User: What surface does this binder cover? The target is an archaeal S-methyl-5'-thioadenosine phosphorylase, and the design is an 82-residue minibinder.

Target: MNFNNKDIEIGIIGGSGADIDLQDVKDVKIYTPYGAPSDLIKIGKFGNKKVAFLERHGPKHILPPHSINYRANIWAMKELGVKRIFSPCAVGGLTPKTDKGVFVVVDQYIDRTYGRKQTFYDGGEVCHISQADPFCPEINDLFYKTGVDIGLNIIKGGTYICVNGPRFSTRAESRMFAQWGGDIIGMTVFPEVVLAAEMNMCYSSIATVTDLDCWASECPNCGIVMYGDKCSKCEGPIKPMVVSIEEVIETMNQNTDNLRKLIENVIPKIPSELGCQCSHRKDGAIF

Starting design: RKRKKRRISPQQAGRIARFFGDKFEYRLSQARKEVRKRGLENTEEGKEAMEKAREEMYEEALRYVDREDDDDDDDDDDDDDD

Modelled complex:
């Protein structure tokens, strides 16, 4: 099934907080060789840009992270002509700097998922796509600079530990991920990012931190420290990390509003051509 | 007025924020669409409608947490027999 809307250059695959004010919205059903996407794709306008929006988890969050048809989702975006994927996500923090309310422009990932279909090249041809630098550097820079300009607490670069879910990590796992150098933890960046690479699309993931993962404890003298018997910095007592429901809801509201403003401010700044090499990622990789 | 702060663990917070957050965003999106459809975006009535949607989500999050605590209290490990 082919579509005549080849001018849809920006695709948003979103969960919480990607609610932007699109004009002239229509819902489009797209069939793919890999099955059905998560939902109908909403196509609309934001200023002079055509935008495709897909709810990653489907309507009313019916798809857990391990059941999402990532291949269908990315294929459908490519069929619409999308060149640039924005992939916002809610995440847990693995360092004291990646605390609630912080935004992270993701630039690396570590895959800890199991059984997810991560390639379009299942036989006949093989694609050995490079993943040394998996994200679009130019779109990442635009998100970072725009986030700074509008006053967000935003970090340029971070390693996303992508776990399979749907369960949360054990305390031992959370410590291990933090000690590996993970900055944030979530369940959905992989395999979106590698599938976008196989389609020569720019991919940028903006992570919104909602909570610290369970590696964290609180030291009255030193702040956020690794869970243990004593504070690793001062050897004083530590206490359990505790938050209130009010603080969680406030963080969610602030993150949602800030993410919408960030995406809406970035869309008009996307040039018709980028100088990045994302459209050439497959060059020399097919065998 | 100011509500009593209900304290929860980081993993309860994560469940609310990351799983429940998608349902929260859906409800806020529907509330925003209704406010826009009625032309109320920059009015006190529109602000009140959005705050009401947020309060409903808070109450749902609180009920979710209370169900988990009640489930933990359902076990009766009585060792009075001996």

Model: It covers a pocket containing target Phe168, Asp211 and Asp213, the nearby stretches around target Ser16 and His61, and a target helix running from Ile245 to Arg260. The binder's first helix makes most contacts, helped by its opening loop and second helix. All structures and outcomes here are computed, not measured. Residues belong to the binder unless I assign them to the target.

User: Is the prediction a gain, a loss or no change from Q11W with E25N?

Model: Gln11 rests on target Phe168 and hydrogen-bonds to the backbone of target Ser169, while Glu25 touches target Ser16, Gly17 and Thr256. Essentially no change is predicted, so neither mutation is kept. Trp11 only grazes target Phe168, and Asn25 hydrogen-bonds to target Thr256. Gains and losses may cancel.

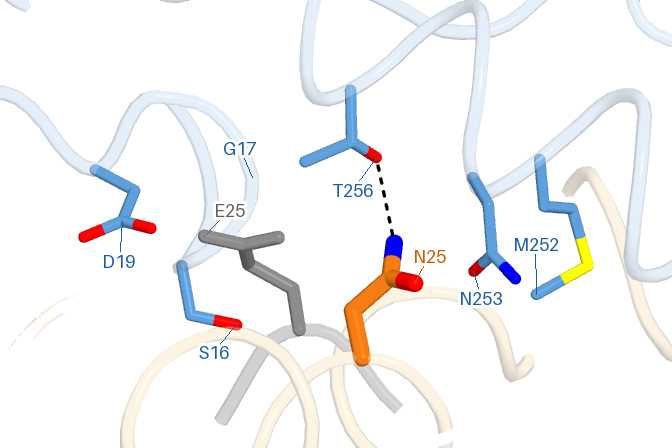
E25N near target Ser16, Gly17 and Thr256, with the old side chain gray, the new one orange and target residues blue. Only one of the repeated predictions is pictured each time, with dashes for its possible hydrogen bonds; some don't hold up in repeat predictions, and the text doesn't count them.

User: Which way does predicted affinity move with R7K?

Model: Arg7, in the opening loop, brushes target Val242, Val243 and Ser244. Predicted affinity stays about level. Lysine keeps the positive charge and the same faint contacts, which probably explains why.

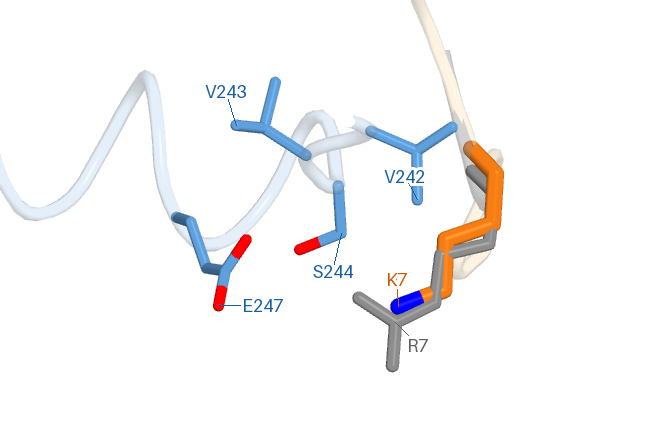
R7K beside target Val242, Val243 and Ser244.

User: Does F19Y leave modelled affinity intact?

Model: Phe19, in the first helix, lies against target His61. Modelled affinity is about intact. Tyr19 has little contact with that histidine, while Phe24 picks up target Ile249. The added hydroxyl seems to offer nothing.

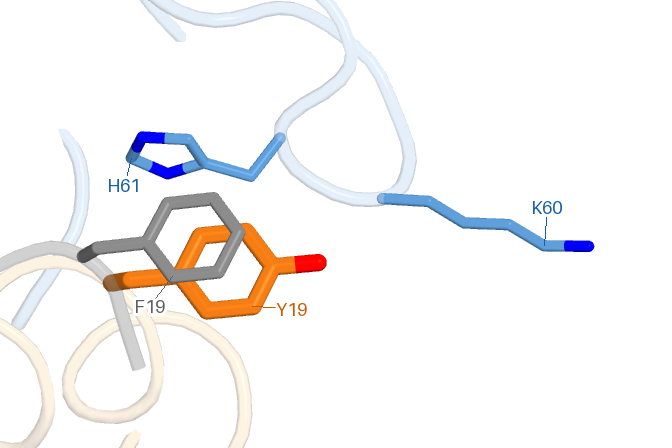
F19Y beside target Lys60 and His61.

User: Is the L62V variant expected to be less sticky?

Model: Leu62, in the second helix, touches target Ile245. The variant is predicted to be about equally sticky. Valine reaches the same residue, so a smaller hydrophobic side chain appears sufficient.

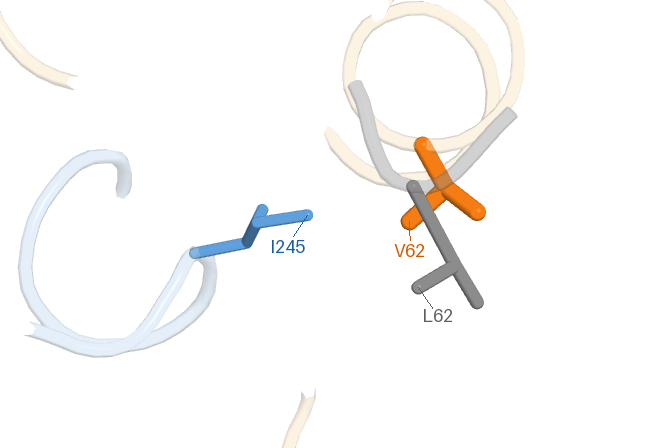
L62V beside target Ile245.

User: Do R15Q, A17L, R36D and L62M together improve predicted binding?

Model: Arg15 lies on target Phe168, Ala17 on target Thr210 and Met252, and Leu62 on target Ile245. Arg36 forms a salt bridge with target Asp21. The prediction is a regression. The variant cannot be placed reliably, so its contacts are unknown. Leucine may be too bulky at position 17, but no mutation is tested alone.

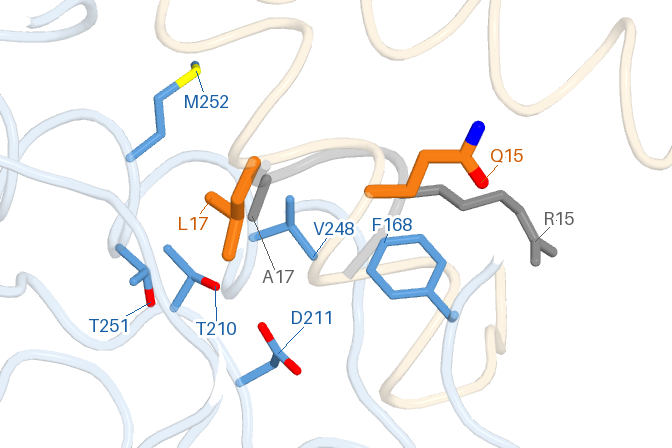
A17L and R15Q near target Phe168, Thr210 and Met252.

User: Does combining R18E, F19L, Y26F and R36H enhance modelled binding?

Model: Arg18 reaches target Ala90, Val91 and Phe168 and pairs with target Asp211 and Asp213. Phe19, Tyr26 and Arg36 meet target His61, Lys60 and Asp21, respectively. Modelled binding is reduced, and no dependable arrangement emerges. Glutamate facing two aspartates is a plausible cause, though the other mutations may contribute.

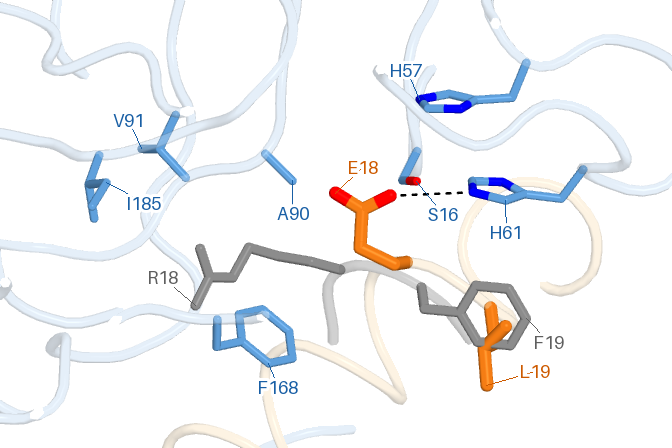
R18E and F19L near target His61, Ala90, Val91 and Phe168.

User: Gain, loss or no change from R6H?

Model: Arg6, in the opening loop, leans on target Ile245, and their backbones share a hydrogen bond. No real change is predicted. His6 keeps both interactions, although Arg18 loses touch with target Phe168. A backbone bond probably depends little on the side chain.

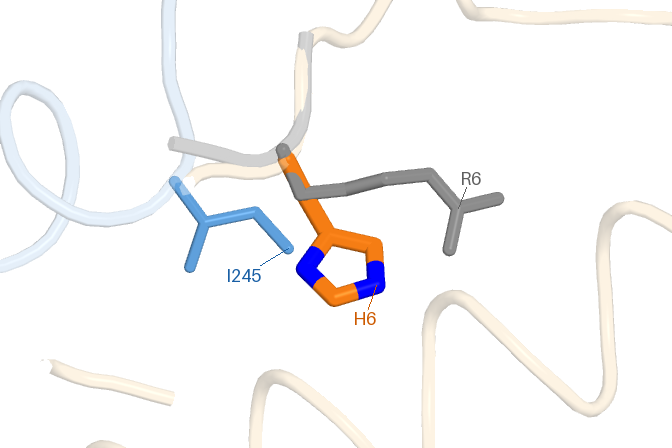
R6H beside target Ile245.

User: In which direction does affinity move with I8M and G14F?

Model: Ile8 pairs its backbone with target Val243 and nestles against target Val243 and Ile245. Gly14, in the first helix, skims target Phe168 and Asp211. Predicted affinity moves downward, and the binder's placement is uncertain. Phenylalanine may not fit where glycine sits, but I8M could also matter.

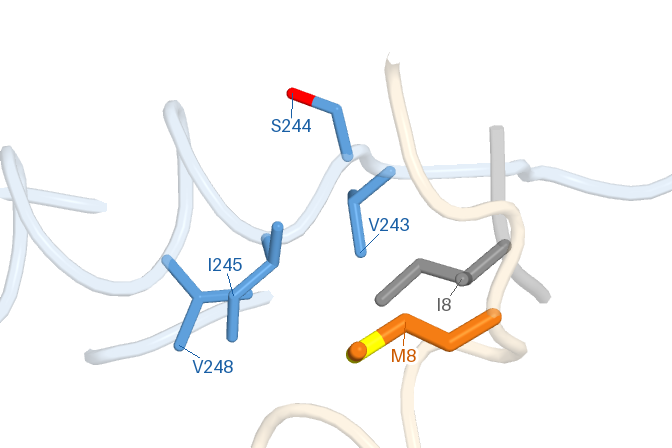
I8M near target Val243, Ile245 and Val248.

User: Do A17G, G21A, E25R and R32N leave affinity intact?

Model: Ala17 touches target Thr210 and Met252, Gly21 and Glu25 both meet target Ser16, and Arg32 sits near the like-charged target Arg260. Predicted affinity is roughly intact, so the starting sequence remains the best design so far. Gly17, Ala21 and Arg25 make only glancing contacts, and Asn32 has no steady partner. New packing of Ile16 and Phe24 against target Ile245 and Ile249, respectively, may compensate.

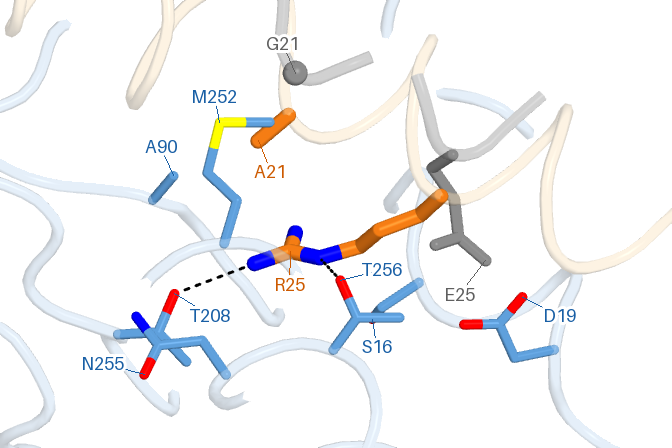
E25R and G21A near target Ser16, Ala90 and Thr256.

User: With K4E, R18Q, F24L and E25D, does the binder become less sticky?

Model: Lys4 grazes target Glu246, and Arg18 bridges target Asp211 and Asp213. Phe24 covers target Met252 and Asn253, and Glu25 meets target Ser16, Gly17 and Thr256. The variant is predicted to be less sticky, with no trustworthy bound structure. Both variants lacking Arg18 fare worse, which suggests its charge matters, though neither isolates it.

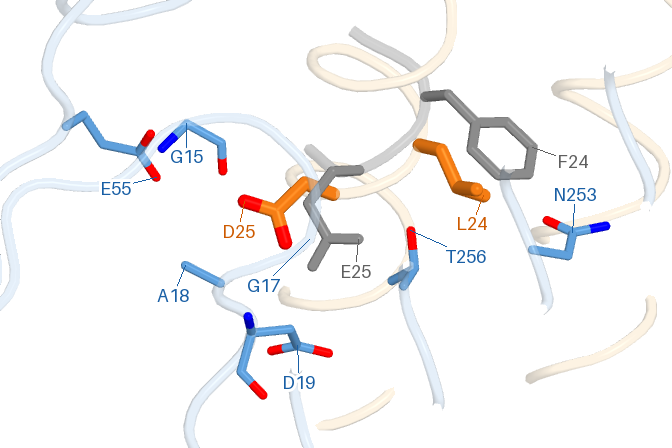
E25D and F24L near target Gly17, Asn253 and Thr256.

User: Does L28Y represent an improvement?

Model: Leu28, in the first helix, hardly reaches target Asn253. An improvement is predicted, and this becomes the best design so far. Tyr28 lies against target Asn253 and Asp257 and hydrogen-bonds to the latter. Arg32 also gains a salt bridge with target Asp21. The longer, hydroxyl-tipped side chain likely spans a gap to polar partners that leucine cannot use.

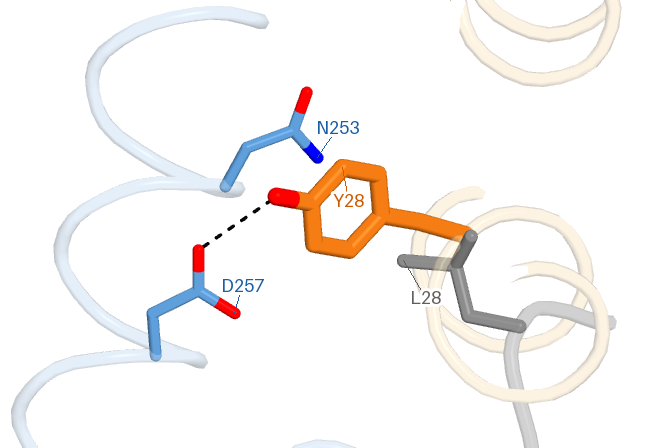
L28Y beside target Asn253 and Asp257.

User: Does adding P10L, K23I, R36E and R54Q enhance binding?

Model: Pro10, early in the first helix, touches target Met241, and Lys23 brushes target Lys60. Arg36 and Arg54 form salt bridges with target Asp21 and Glu250, respectively. Predicted binding is enhanced, and all four mutations carry forward. Leu10 contacts target Leu212 and Met241, while Ile23 stays peripheral. Yet both salt bridges vanish, and Glu36 sits near the like-charged target Asp21, so the contacts do not readily explain the gain.

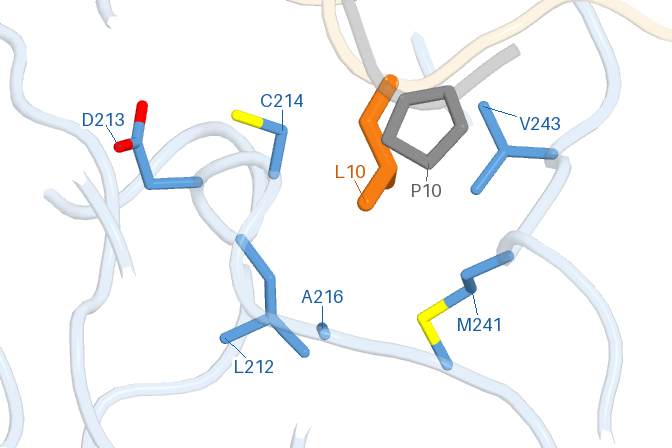
P10L near target Leu212 and Met241.

User: Gain, loss or no change from L10G with S29N?

Model: Leu10 rests on target Leu212 and Met241, and Ser29 hydrogen-bonds to target Asp19. A gain is predicted, and both mutations join the best design so far. Gly10 makes little contact, so the leucine packing seems dispensable. Asn29 bonds to the backbone of target Ser16, which Glu25 now touches too. Asparagine's longer reach or glycine's flexibility may seat the helix better; their effects cannot be separated.

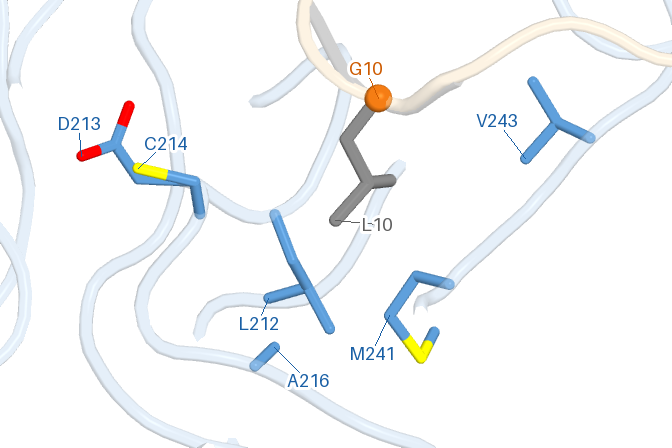
L10G near target Leu212 and Met241.

User: Which way does affinity move with R6S, Y28F, R32T and M57S?

Model: Arg6 holds target Ile245, Tyr28 bonds to target Asp257, Arg32 pairs with target Asp21, and Met57, in the second helix, touches target Ile249. Predicted affinity moves sharply downward. Ser6 and Ser57 preserve the old contacts, but Phe28 retains only target Asn253, Thr32 has no stable partner, and Asn29 loses its bond. Removing the tyrosine hydroxyl and the salt bridge is a likely cause, with neither singled out.

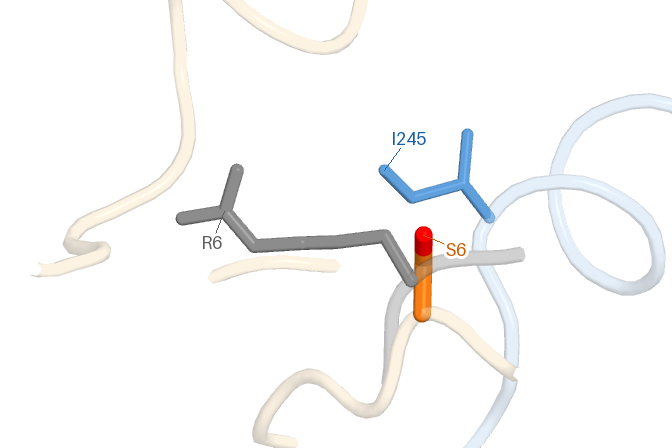
R6S beside target Ile245.

User: Do Q11E, E25R, Y28V and L62M leave affinity intact?

Model: Gln11 meets target Phe168 and Ser169, and Glu25 meets target Ser16 and Gly17. Tyr28 spans target Asn253, Thr256 and Asp257, while Leu62 grazes target Ile245. Predicted affinity drops steeply. Arg25 touches target Gly17 and Thr256, and Met62 settles on target Ile245, but Glu11 only brushes target Cys214 and Val28 has no lasting contact. Positions 11 and 25 tolerate mutation in earlier variants, so losing Tyr28 is the leading suspect, though a new charge at position 11 could also hurt.

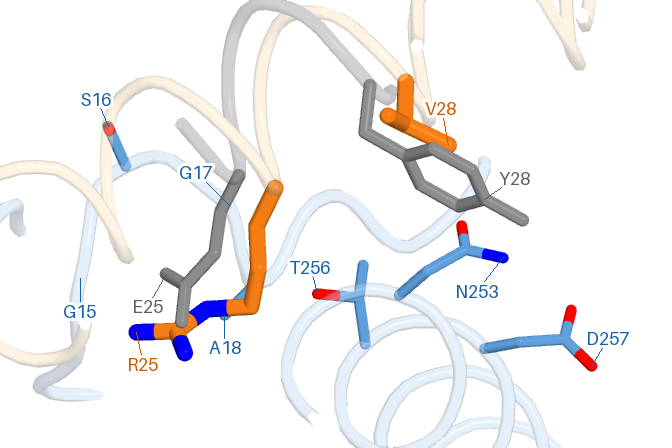
E25R and Y28V near target Gly17, Asn253, Thr256 and Asp257.

User: Is the variant with D22P and M57Q less sticky?

Model: Asp22 touches target Gly15 and hydrogen-bonds to target His61, close to the like-charged target Glu55. Met57 rests on target Ile249. The variant is predicted to be less sticky and is not kept. Pro22 touches the histidine without a hydrogen bond, Gln57 adds one to target Asn253, and Glu25 and Asn29 lose contacts with target Gly17 and Ser16. Proline may distort the first helix, although M57Q could contribute.

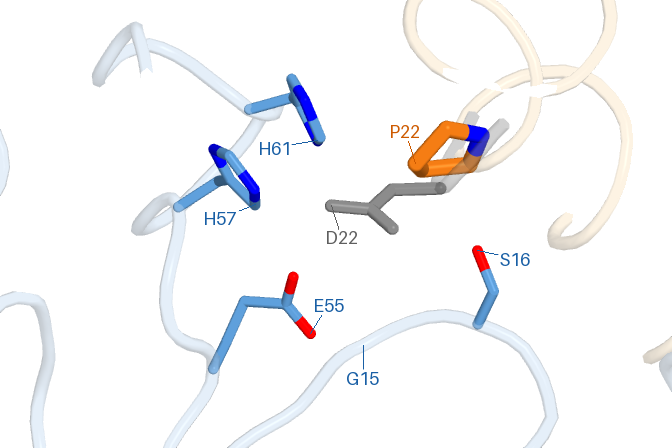
D22P near target Gly15, Glu55 and His61.

User: Which design is best overall?

Model: It carries P10G, K23I, L28Y, S29N, R36E and R54Q. It is predicted to bind far better than the start, and its interface is modelled with confidence.

Final design: RKRKKRRISGQQAGRIARFFGDIFEYRYNQARKEVEKRGLENTEEGKEAMEKAQEEMYEEALRYVDREDDDDDDDDDDDDDD

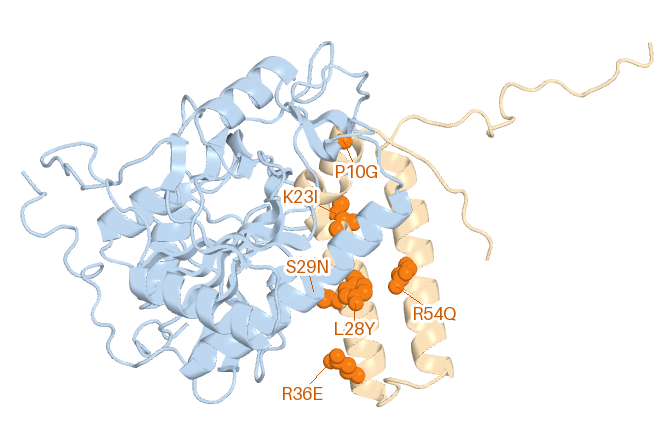
The final complex, with the target pale blue, the binder pale orange and side chains that differ from the start as orange spheres.

User: What does this target want from a binder?

Model: The predictions favor a positive residue, Arg18, reaching target Asp211 and Asp213, and a hydrogen-bonding aromatic residue, Tyr28, reaching target Asp257. L28Y is the only gain traced to a single mutation. They also favor polar partners along the first helix: Asp22 for target His61, Asn29 for target Ser16 and Arg32 for target Asp21.

The opening loop supplies backbone hydrogen bonds at positions 6 and 8, while Ile8, Ile16, Phe24, Met57 and Tyr58 cover the target's hydrophobic stretch from Val243 to Met252. Positions 6, 7, 19 and 62 accept modest substitutions.

The cautions come from combined mutations, so they are less certain. The predictions favor keeping positions 14 and 17 small, and avoiding proline in the middle of the first helix, a neutral or acidic residue at 18, or the loss of tyrosine's reach and hydroxyl at 28.